Substitutions in a nanobody designed against a Mytilus cystatin-A-like protein

The starting design was a nanobody modelled against a cystatin-A-like protein from Mytilus. No experiments were involved: all structures and binding effects here are computational predictions. Numbering runs sequentially along each chain, without an antibody scheme.

Target sequence: MADIIIGGYEDEQRSDVEVQALVDNNPEMRTDVQRARHGIDPGHMTSLTYRRQIVAGTNFIVKVFTENNEYLLLFIFQSLPYTKEQPKLTSLRVTSAIETF

Starting nanobody: QVQLQESGGGLVQAGGSLRLSCAASGSGFDTINIGWYRQAPGKQRELLASINFSDSPYYADSVKDRFTISRDNAKNTVYLQINSLKPEDTAVYYCNSLYFEGLFDIQQYWGQGTQVTVSS

Computed backbone of the complex, before any changes:
């Protein structure tokens, strides 16, 4: 059950097209992931599940599947729309198919 | 559990075309991603193309000019159109599905493969 409160993350949910777009629409997202992975290019990243936290903007934790058959958790901040900023990768962790977060 | 049945392989002359099919049964709405791979004798299995739940296709550089992946959701089938075939394309072609089993368990299933043989 998602619980939208300031400072709380909602429960893990299966991804949808809007979350996939969060990963796809920033052309720097793939490059930032590659940099954080010490040069390993993830290729296309298919979002699997996510959690989100409403702040001044939105924090996302997005579990993705890469073209290297790897699973990553992407920590992404999306600022409020009036800023016109792209979503920003803030950190990254390697994970597994079955790990819940 | 998702089950995958490949078809459409065979013997074809160089320059020809084939359309491979991957029919999925079971829980089609739980499928996240379907990919096509191939494995030639003595070589590692390589990813060729994939298509995800948002219909976003991916192509490996080696095949992007000649191969097209598409999905027919009404038939629960993913196709790989392979054109301008070369003897180097001779391999067993496999489809692979990434899917949810249960709430958040992510699993992969491989089909049995279909042989493509390209004569010179």
């Amino acid at each position: 059950m998602a619980d939208i409160i300031i400072g709380g993350y909602e429960d893990e949910q299966r991804s949808d097209v809007e979350v996939q777009a969060l990963v796809d629409n920033n052309p720097e997202m793939r490059t930032d992931v590659q940099r954080a992975r010490h040069g390993i290019d993830p290729g296309h990243m298919t979002s699997l599940t996510y959690r989100r936290q409403i702040v001044a903007g939105t924090n996302f934790i997005v579990k993705v599947f890469t073209e290297n058959n790897e699973y990553l958790l992407l920590f992404i901040f999306q600022s409020l729309p009036y800023t016109k900023e792209q979503p920003k990768l803030t950190s990254l962790r390697v994970t597994s198919a079955i790990e819940t977060f | 559990q998702v089950q995958l049945q490949e078809s459409g392989g065979g013997l074809v002359q160089a320059g020809g075309s084939l359309r491979l099919s991957c029919a999925a049964s079971g829980s089609g709405f739980d499928t996240i991603n379907i990919g096509w791979y191939r494995q030639a004798p003595g070589k590692q299995r390589e990813l060729l193309a994939s298509i995800n739940f948002s219909d976003s296709p991916y192509y490996a550089d080696s095949v992007k000019d000649r191969f097209t992946i598409s999905r027919d959701n009404a038939k629960n089938t993913v196709y790989l159109q392979i054109n301008s075939l070369k003897p180097e394309d001779t391999a067993v072609y496999y489809c692979n599905s990434l899917y949810f089993e249960g709430l958040f368990d992510i699993q992969q299933y491989w089909g049995q493969g279909t042989q493509v043989t390209v004569s010179s």

The binder's CDR3 lay across the target loop around R14 and reached strand residues L48, T49, F65 and Y71. CDR2 rested on the target's S15 to V17, H44, T46 and E67, with framework L47 also against E67. In CDR1, D30 formed a salt bridge with target R14, and I32 met target L48. This design was the current lead until a variant surpassed it.

1. The first trial changed L to Y at position 103 and F to T at position 104, both in CDR3. L103's backbone had hydrogen-bonded to target R14, while F104 lay against target E12, Q13 and R14. The variant's predicted affinity sank far below the current lead's, and no reliable pose emerged. Threonine may have covered too little of that loop, although either substitution could have been responsible.

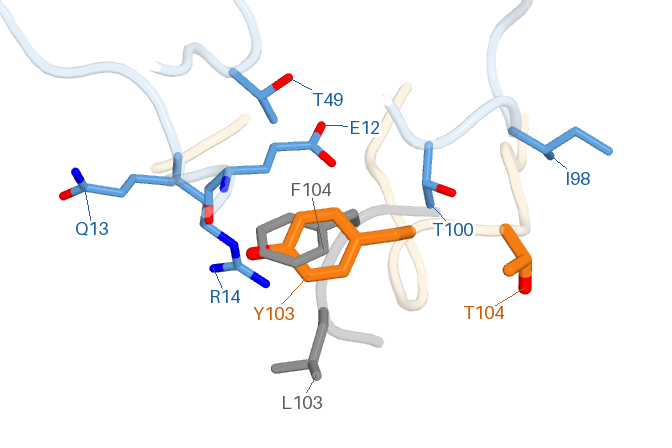
L to Y at position 103 and F to T at position 104, overlaid on the earlier pose near target E12, Q13 and R14, with old side chains gray, new ones orange and target residues blue. These views use one predicted model apiece and draw its polar contacts as dashes; a bond that most other predictions lack is treated as absent in the text.

2. Next came S to A at position 56 in CDR2 and F to E at position 100 in CDR3. S56 had hydrogen-bonded to target H44, and F100 had rested on target R14 and T49. The computed affinity trailed the current lead's badly, and the binder's placement was uncertain. Alanine lacks the bonding hydroxyl, and glutamate, though opposite in charge to R14, offers no flat ring to pack with.

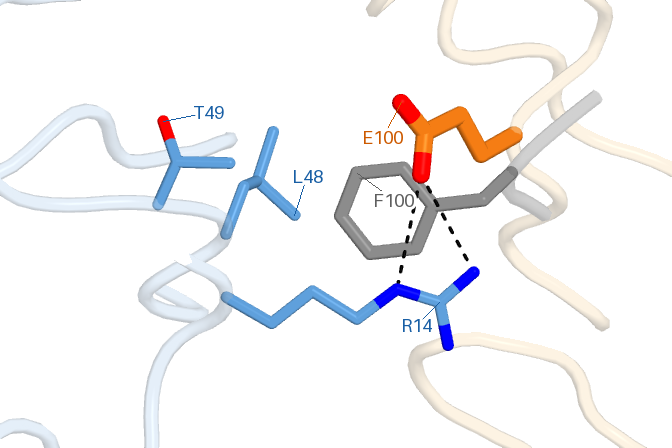
F to E at position 100, with target R14, L48 and T49.

3. This trial combined Y to R at position 58 with I to F at position 106. Y58, in CDR2, had leaned on target H44 and E67; I106, in CDR3, on target L48, Y71 and A97. Bearing these substitutions, the binder was predicted to bind much less strongly. Its pose was unresolved. Any attraction between arginine and E67 was apparently insufficient, and phenylalanine may have crowded its hydrophobic site.

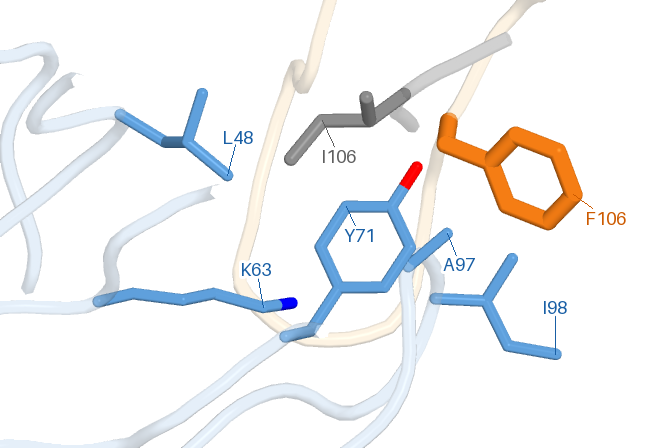
I to F at position 106, overlaid on the earlier pose beside target L48, Y71 and A97.

4. Y to L at position 58 accompanied L to F at position 103. The old residues had provided packing on target H44 and E67 and a backbone bond to target R14, respectively. The pair left the nanobody a far weaker predicted binder, without a dependable pose. Phenylalanine retains the backbone groups, so suspicion fell tentatively on losing tyrosine's ring and hydroxyl.

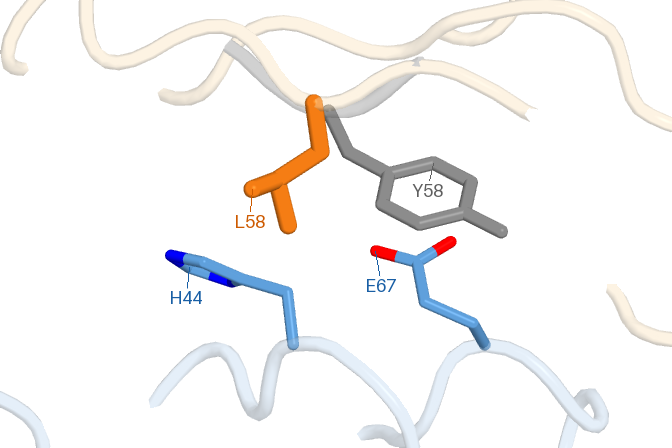
Y to L at position 58, overlaid on the earlier pose beside target H44 and E67.

5. Here Y to H at position 58, the site against target H44 and E67, joined G to N at position 102, whose backbone had bonded to target R14. Honestly, the modelled mutant looked like a large step backward. No convincing pose remained. Histidine has less reach than tyrosine, and asparagine may have resisted a backbone shape that comes easily to glycine.

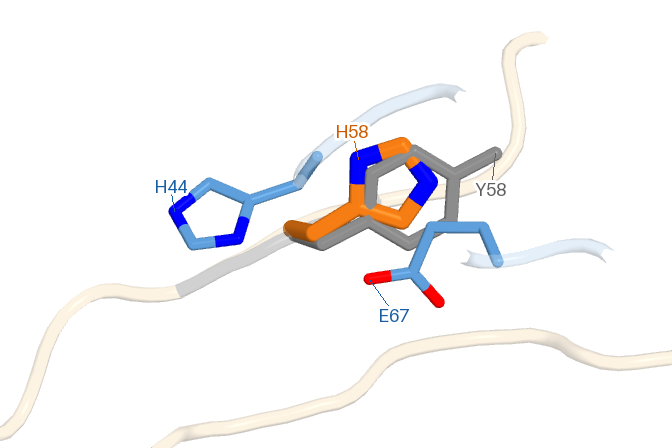
Y to H at position 58, overlaid on the earlier pose near target H44 and E67.

6. The substitutions were S to K at position 50 in CDR2 and I to Y at position 106. S50 had made no consistent target contact, whereas I106 sat on target L48, Y71 and A97. Predicted affinity fell well below that of the current lead, with no trustworthy placement. A second aromatic at 106 again suggested crowding, but the long, charged lysine could also have interfered.

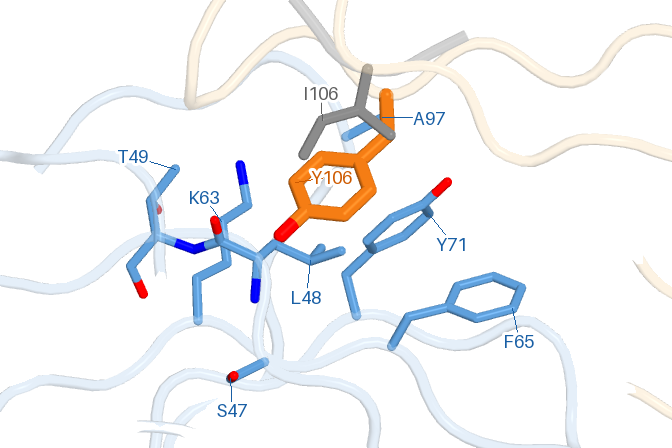
I to Y at position 106, overlaid on the earlier pose among target L48, F65, Y71 and A97.

7. S to N at position 56 was tested with I to G at position 106, replacing the binder's hydrogen-bond partner for target H44 and its cover for target L48, Y71 and A97. The expected affinity lagged far behind the current lead's, and the pose was doubtful. Glycine would bare the hydrophobic patch and loosen CDR3, while asparagine might hold its polar group too far out.

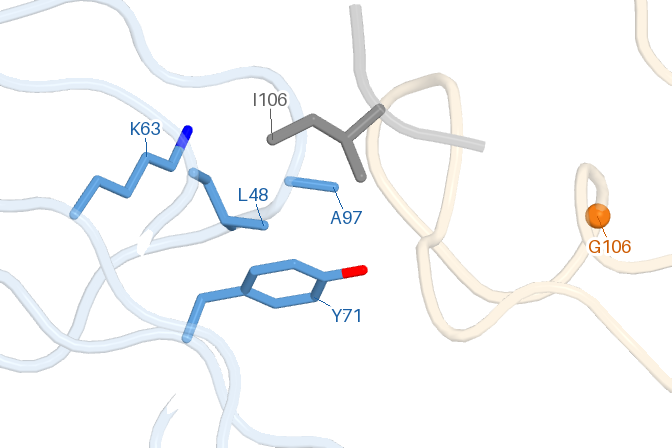
I to G at position 106, overlaid on the earlier pose by target L48, Y71 and A97.

8. A single substitution, L to A at position 98, shortened the CDR3 residue resting on target F65. With it, the binder was computed to bind much less strongly and had no well-defined pose. This effect belonged to one position. Alanine's methyl group probably could not reach the aromatic ring, leaving a gap in the hydrophobic contact.

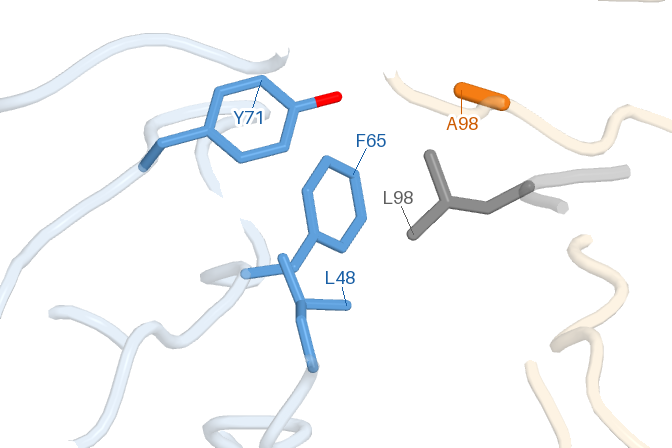
L to A at position 98, overlaid on the earlier pose near target L48, F65 and Y71.

9. This trial made F to W at position 53 and L to Q at position 98. F53, in CDR2, had touched target S15, D16, V17 and T46, and L98 had touched target F65. The substitutions produced a much weaker predicted binder whose position was unclear. Polar glutamine, like alanine, plausibly served F65 poorly, so tryptophan's own effect remained unknown.

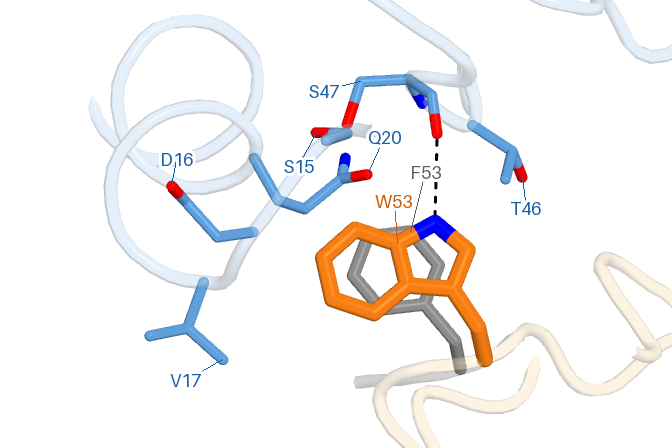
F to W at position 53, with target S15, D16, V17 and T46.

10. N to L at position 33 in CDR1 came with S to A at position 54 in CDR2. N33 had only grazed target T46, and S54 had sat against target V17. In the model, this mutant looked like an improvement, and it became the current lead. L33 packed against target T46 and F65, while A54 just brushed V17 and binder F53 lost its V17 contact. Extra hydrophobic cover for F65 was a plausible reason, though neither substitution was tested alone.

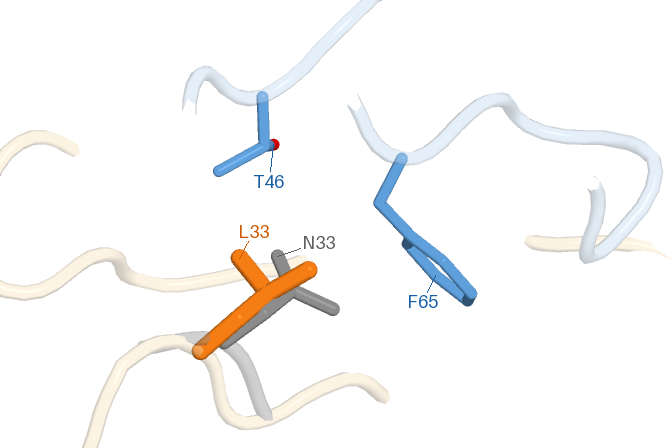
N to L at position 33, with target T46 and F65.

11. The next pair was Y to E at position 58 and Q to G at position 108. In the current lead, Y58 packed on target H44 and E67 and hydrogen-bonded to E67; Q108, in CDR3, skimmed target F65, N69 and Y71. The variant's computed affinity dropped far below the current lead's, leaving no credible pose. Glutamate may have repelled E67 besides forfeiting tyrosine's contacts, and glycine may have added flexibility.

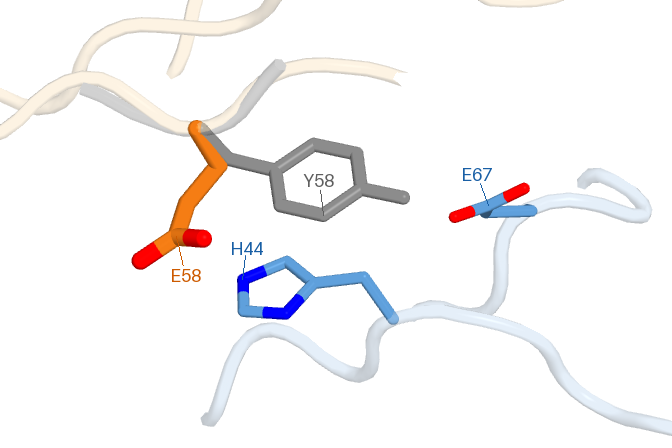
Y to E at position 58, overlaid on the earlier pose facing target H44 and E67.

12. F to S at position 29 in CDR1 was paired with I to P at position 106. F29 had no lasting target contact, and I106 lay on target L48, Y71 and A97. The predicted affinity exceeded the current lead's, and both substitutions were carried forward. S29 stayed clear of the target, and P106 kept isoleucine's partners. Elsewhere, binder N52 hydrogen-bonded to target T46, and both N52 and F53 packed against it. Compact, nonpolar proline may have stiffened CDR3 while still covering the patch, but serine's share could not be separated.

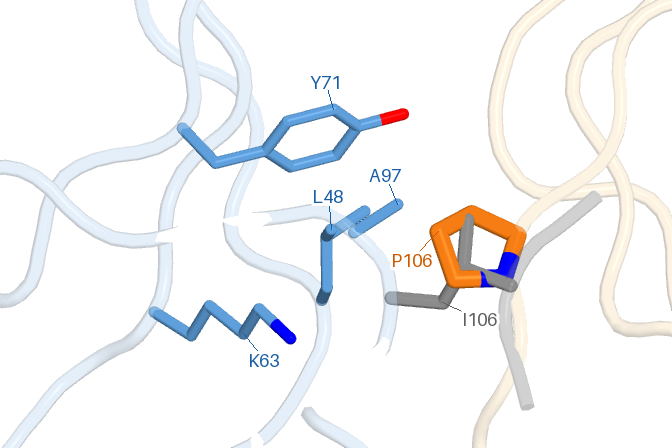
I to P at position 106, with target L48, Y71 and A97.

13. This trial introduced I to T at position 34 in CDR1 and F to Y at position 104. I34 had made no regular target contact, while F104 rested on target E12, Q13, R14 and T49. So modified, the binder was predicted to bind with about unchanged strength, and the current lead stayed. T34 remained off the target. Y104 preserved the packing and added a hydrogen bond to E12's backbone, which may have merely repaid the cost of stripping water from its hydroxyl.

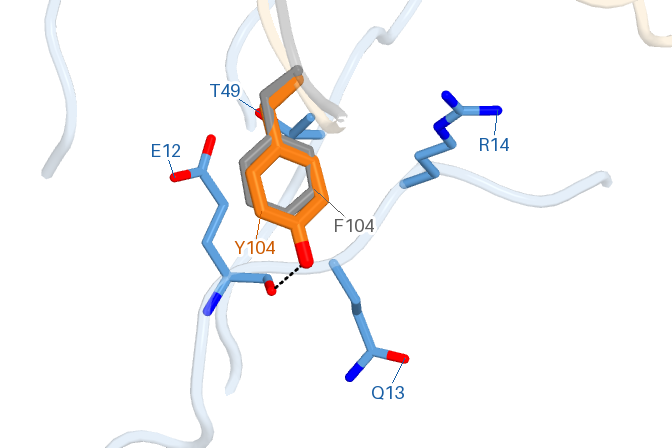
F to Y at position 104, with target E12, Q13, R14 and T49.

14. F to I at position 53 and F to R at position 100 replaced two aromatic rings. F53 had contacted target S15, D16 and T46, and F100 target R14, L48 and T49. This left a far weaker binder in the prediction, with no settled pose. Branched isoleucine may have fitted poorly, and arginine, like glutamate earlier, put a charge where a ring had packed beside L48.

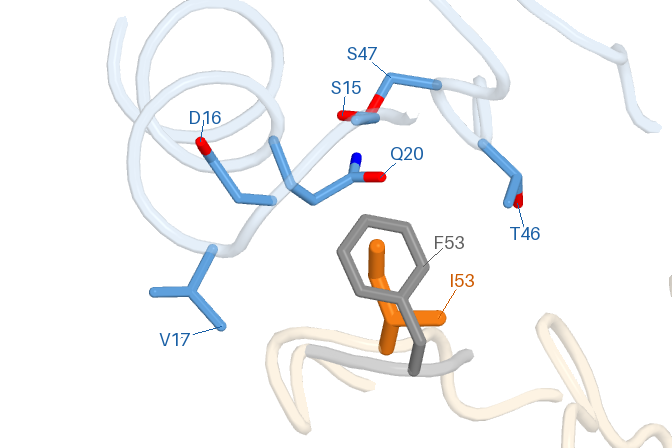
F to I at position 53, with target S15, D16 and T46.

15. A to G at position 54 went with G to A at position 102. A54 by now packed on target V17 and Q20, and G102's backbone bonded to target R14. The mutant looked like a major step backward in the model. G54 and A102 made only glancing contact with V17 and R14, respectively. Binder L33 also lost target F65, and N52 lost its bond and packing with target T46. Removing one methyl group and adding another may have shifted the whole fit.

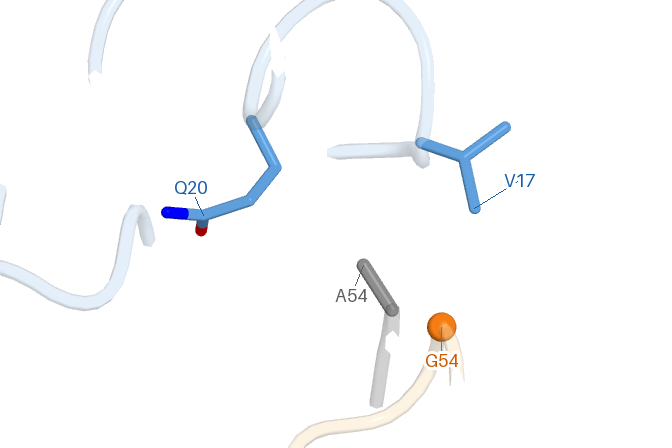
A to G at position 54, with target V17 and Q20.

16. S to G at position 56 was made alone. The serine had hydrogen-bonded to both D24 and H44 of the target in the current lead. Predicted affinity sank far beneath the current lead's, and no pose could be trusted. Together with the alanine and asparagine variants, this suggested that a short, precisely placed hydroxyl mattered here.

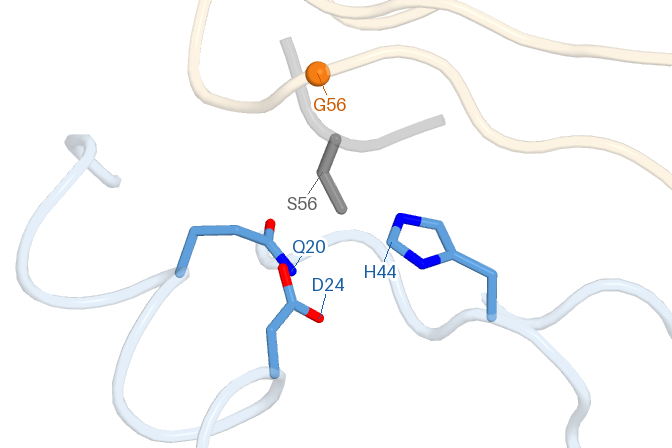
S to G at position 56, with target Q20, D24 and H44.

17. F to Y at position 53 was combined with Y to E at position 58. F53 had lain on target S15, D16 and T46, while Y58 touched target H44 and bonded to E67. The computed affinity fell far short of the current lead's, again without a secure pose. Glutamate beside E67 could have explained this, so the added hydroxyl at 53 could not be judged.

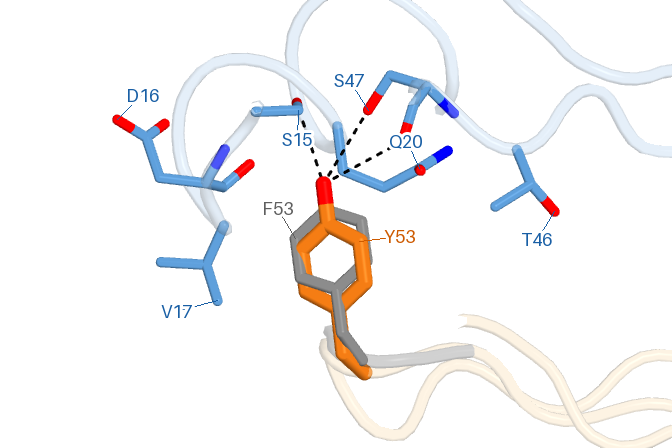
F to Y at position 53, with target S15, D16 and T46.

18. P to I at position 57 altered a CDR2 residue that had no persistent target contact. Bearing this substitution, the binder was predicted to bind more strongly, and it became the current lead. I57 only brushed target H44, too little to explain the gain. Binder N52 acquired a hydrogen bond to target Q20, while F53 lost contact with target T46. Releasing proline's backbone constraint perhaps let CDR2 settle differently.

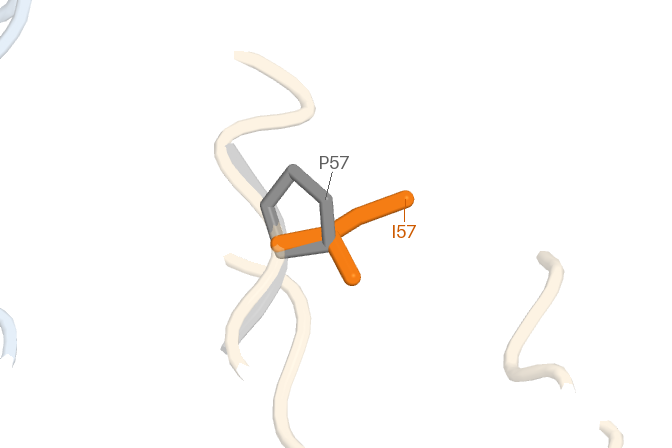
P to I at position 57, with no target residue close enough to be drawn.

The best design was that of trial 18, with a confidently modelled interface and far better predicted binding than the start. It carried F to S at position 29, N to L at position 33, S to A at position 54, P to I at position 57 and I to P at position 106.

Final nanobody: QVQLQESGGGLVQAGGSLRLSCAASGSGSDTILIGWYRQAPGKQRELLASINFADSIYYADSVKDRFTISRDNAKNTVYLQINSLKPEDTAVYYCNSLYFEGLFDPQQYWGQGTQVTVSS

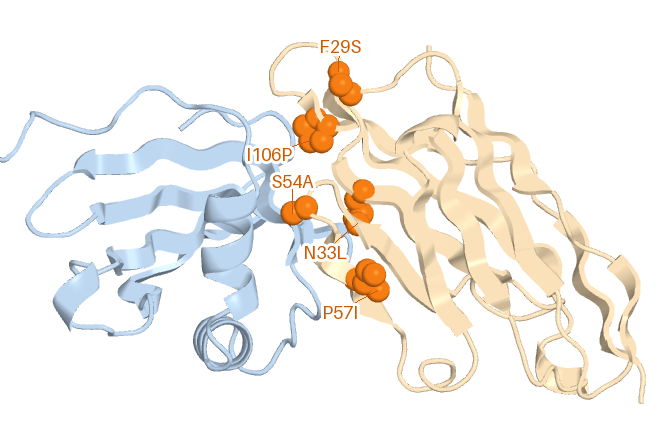
The final complex, with the target pale blue, the binder pale orange and side chains differing from the start as orange spheres.

The predictions favored nonpolar cover on the target's strands: binder leucines at 33 and 98 against F65, I32 against L48, and a compact proline at 106 against L48, Y71 and A97. Around target R14, they favored designs retaining the D30 salt bridge, backbone bonds from G102 and L103, F100, and either F or Y at 104. In CDR2, they favored N52 bonding to target Q20 and T46, F53 against S15 and D16, a small A54 against V17 and Q20, S56 bonding to D24 and H44, and Y58 against H44 and E67, with isoleucine in place of proline at 57.

The clearest things to avoid were shortening binder L98 and removing the S56 side chain. Paired substitutions also argued, less firmly, against replacing F53, Y58 or G102, placing a charge at 100, and using an aromatic or glycine at 106.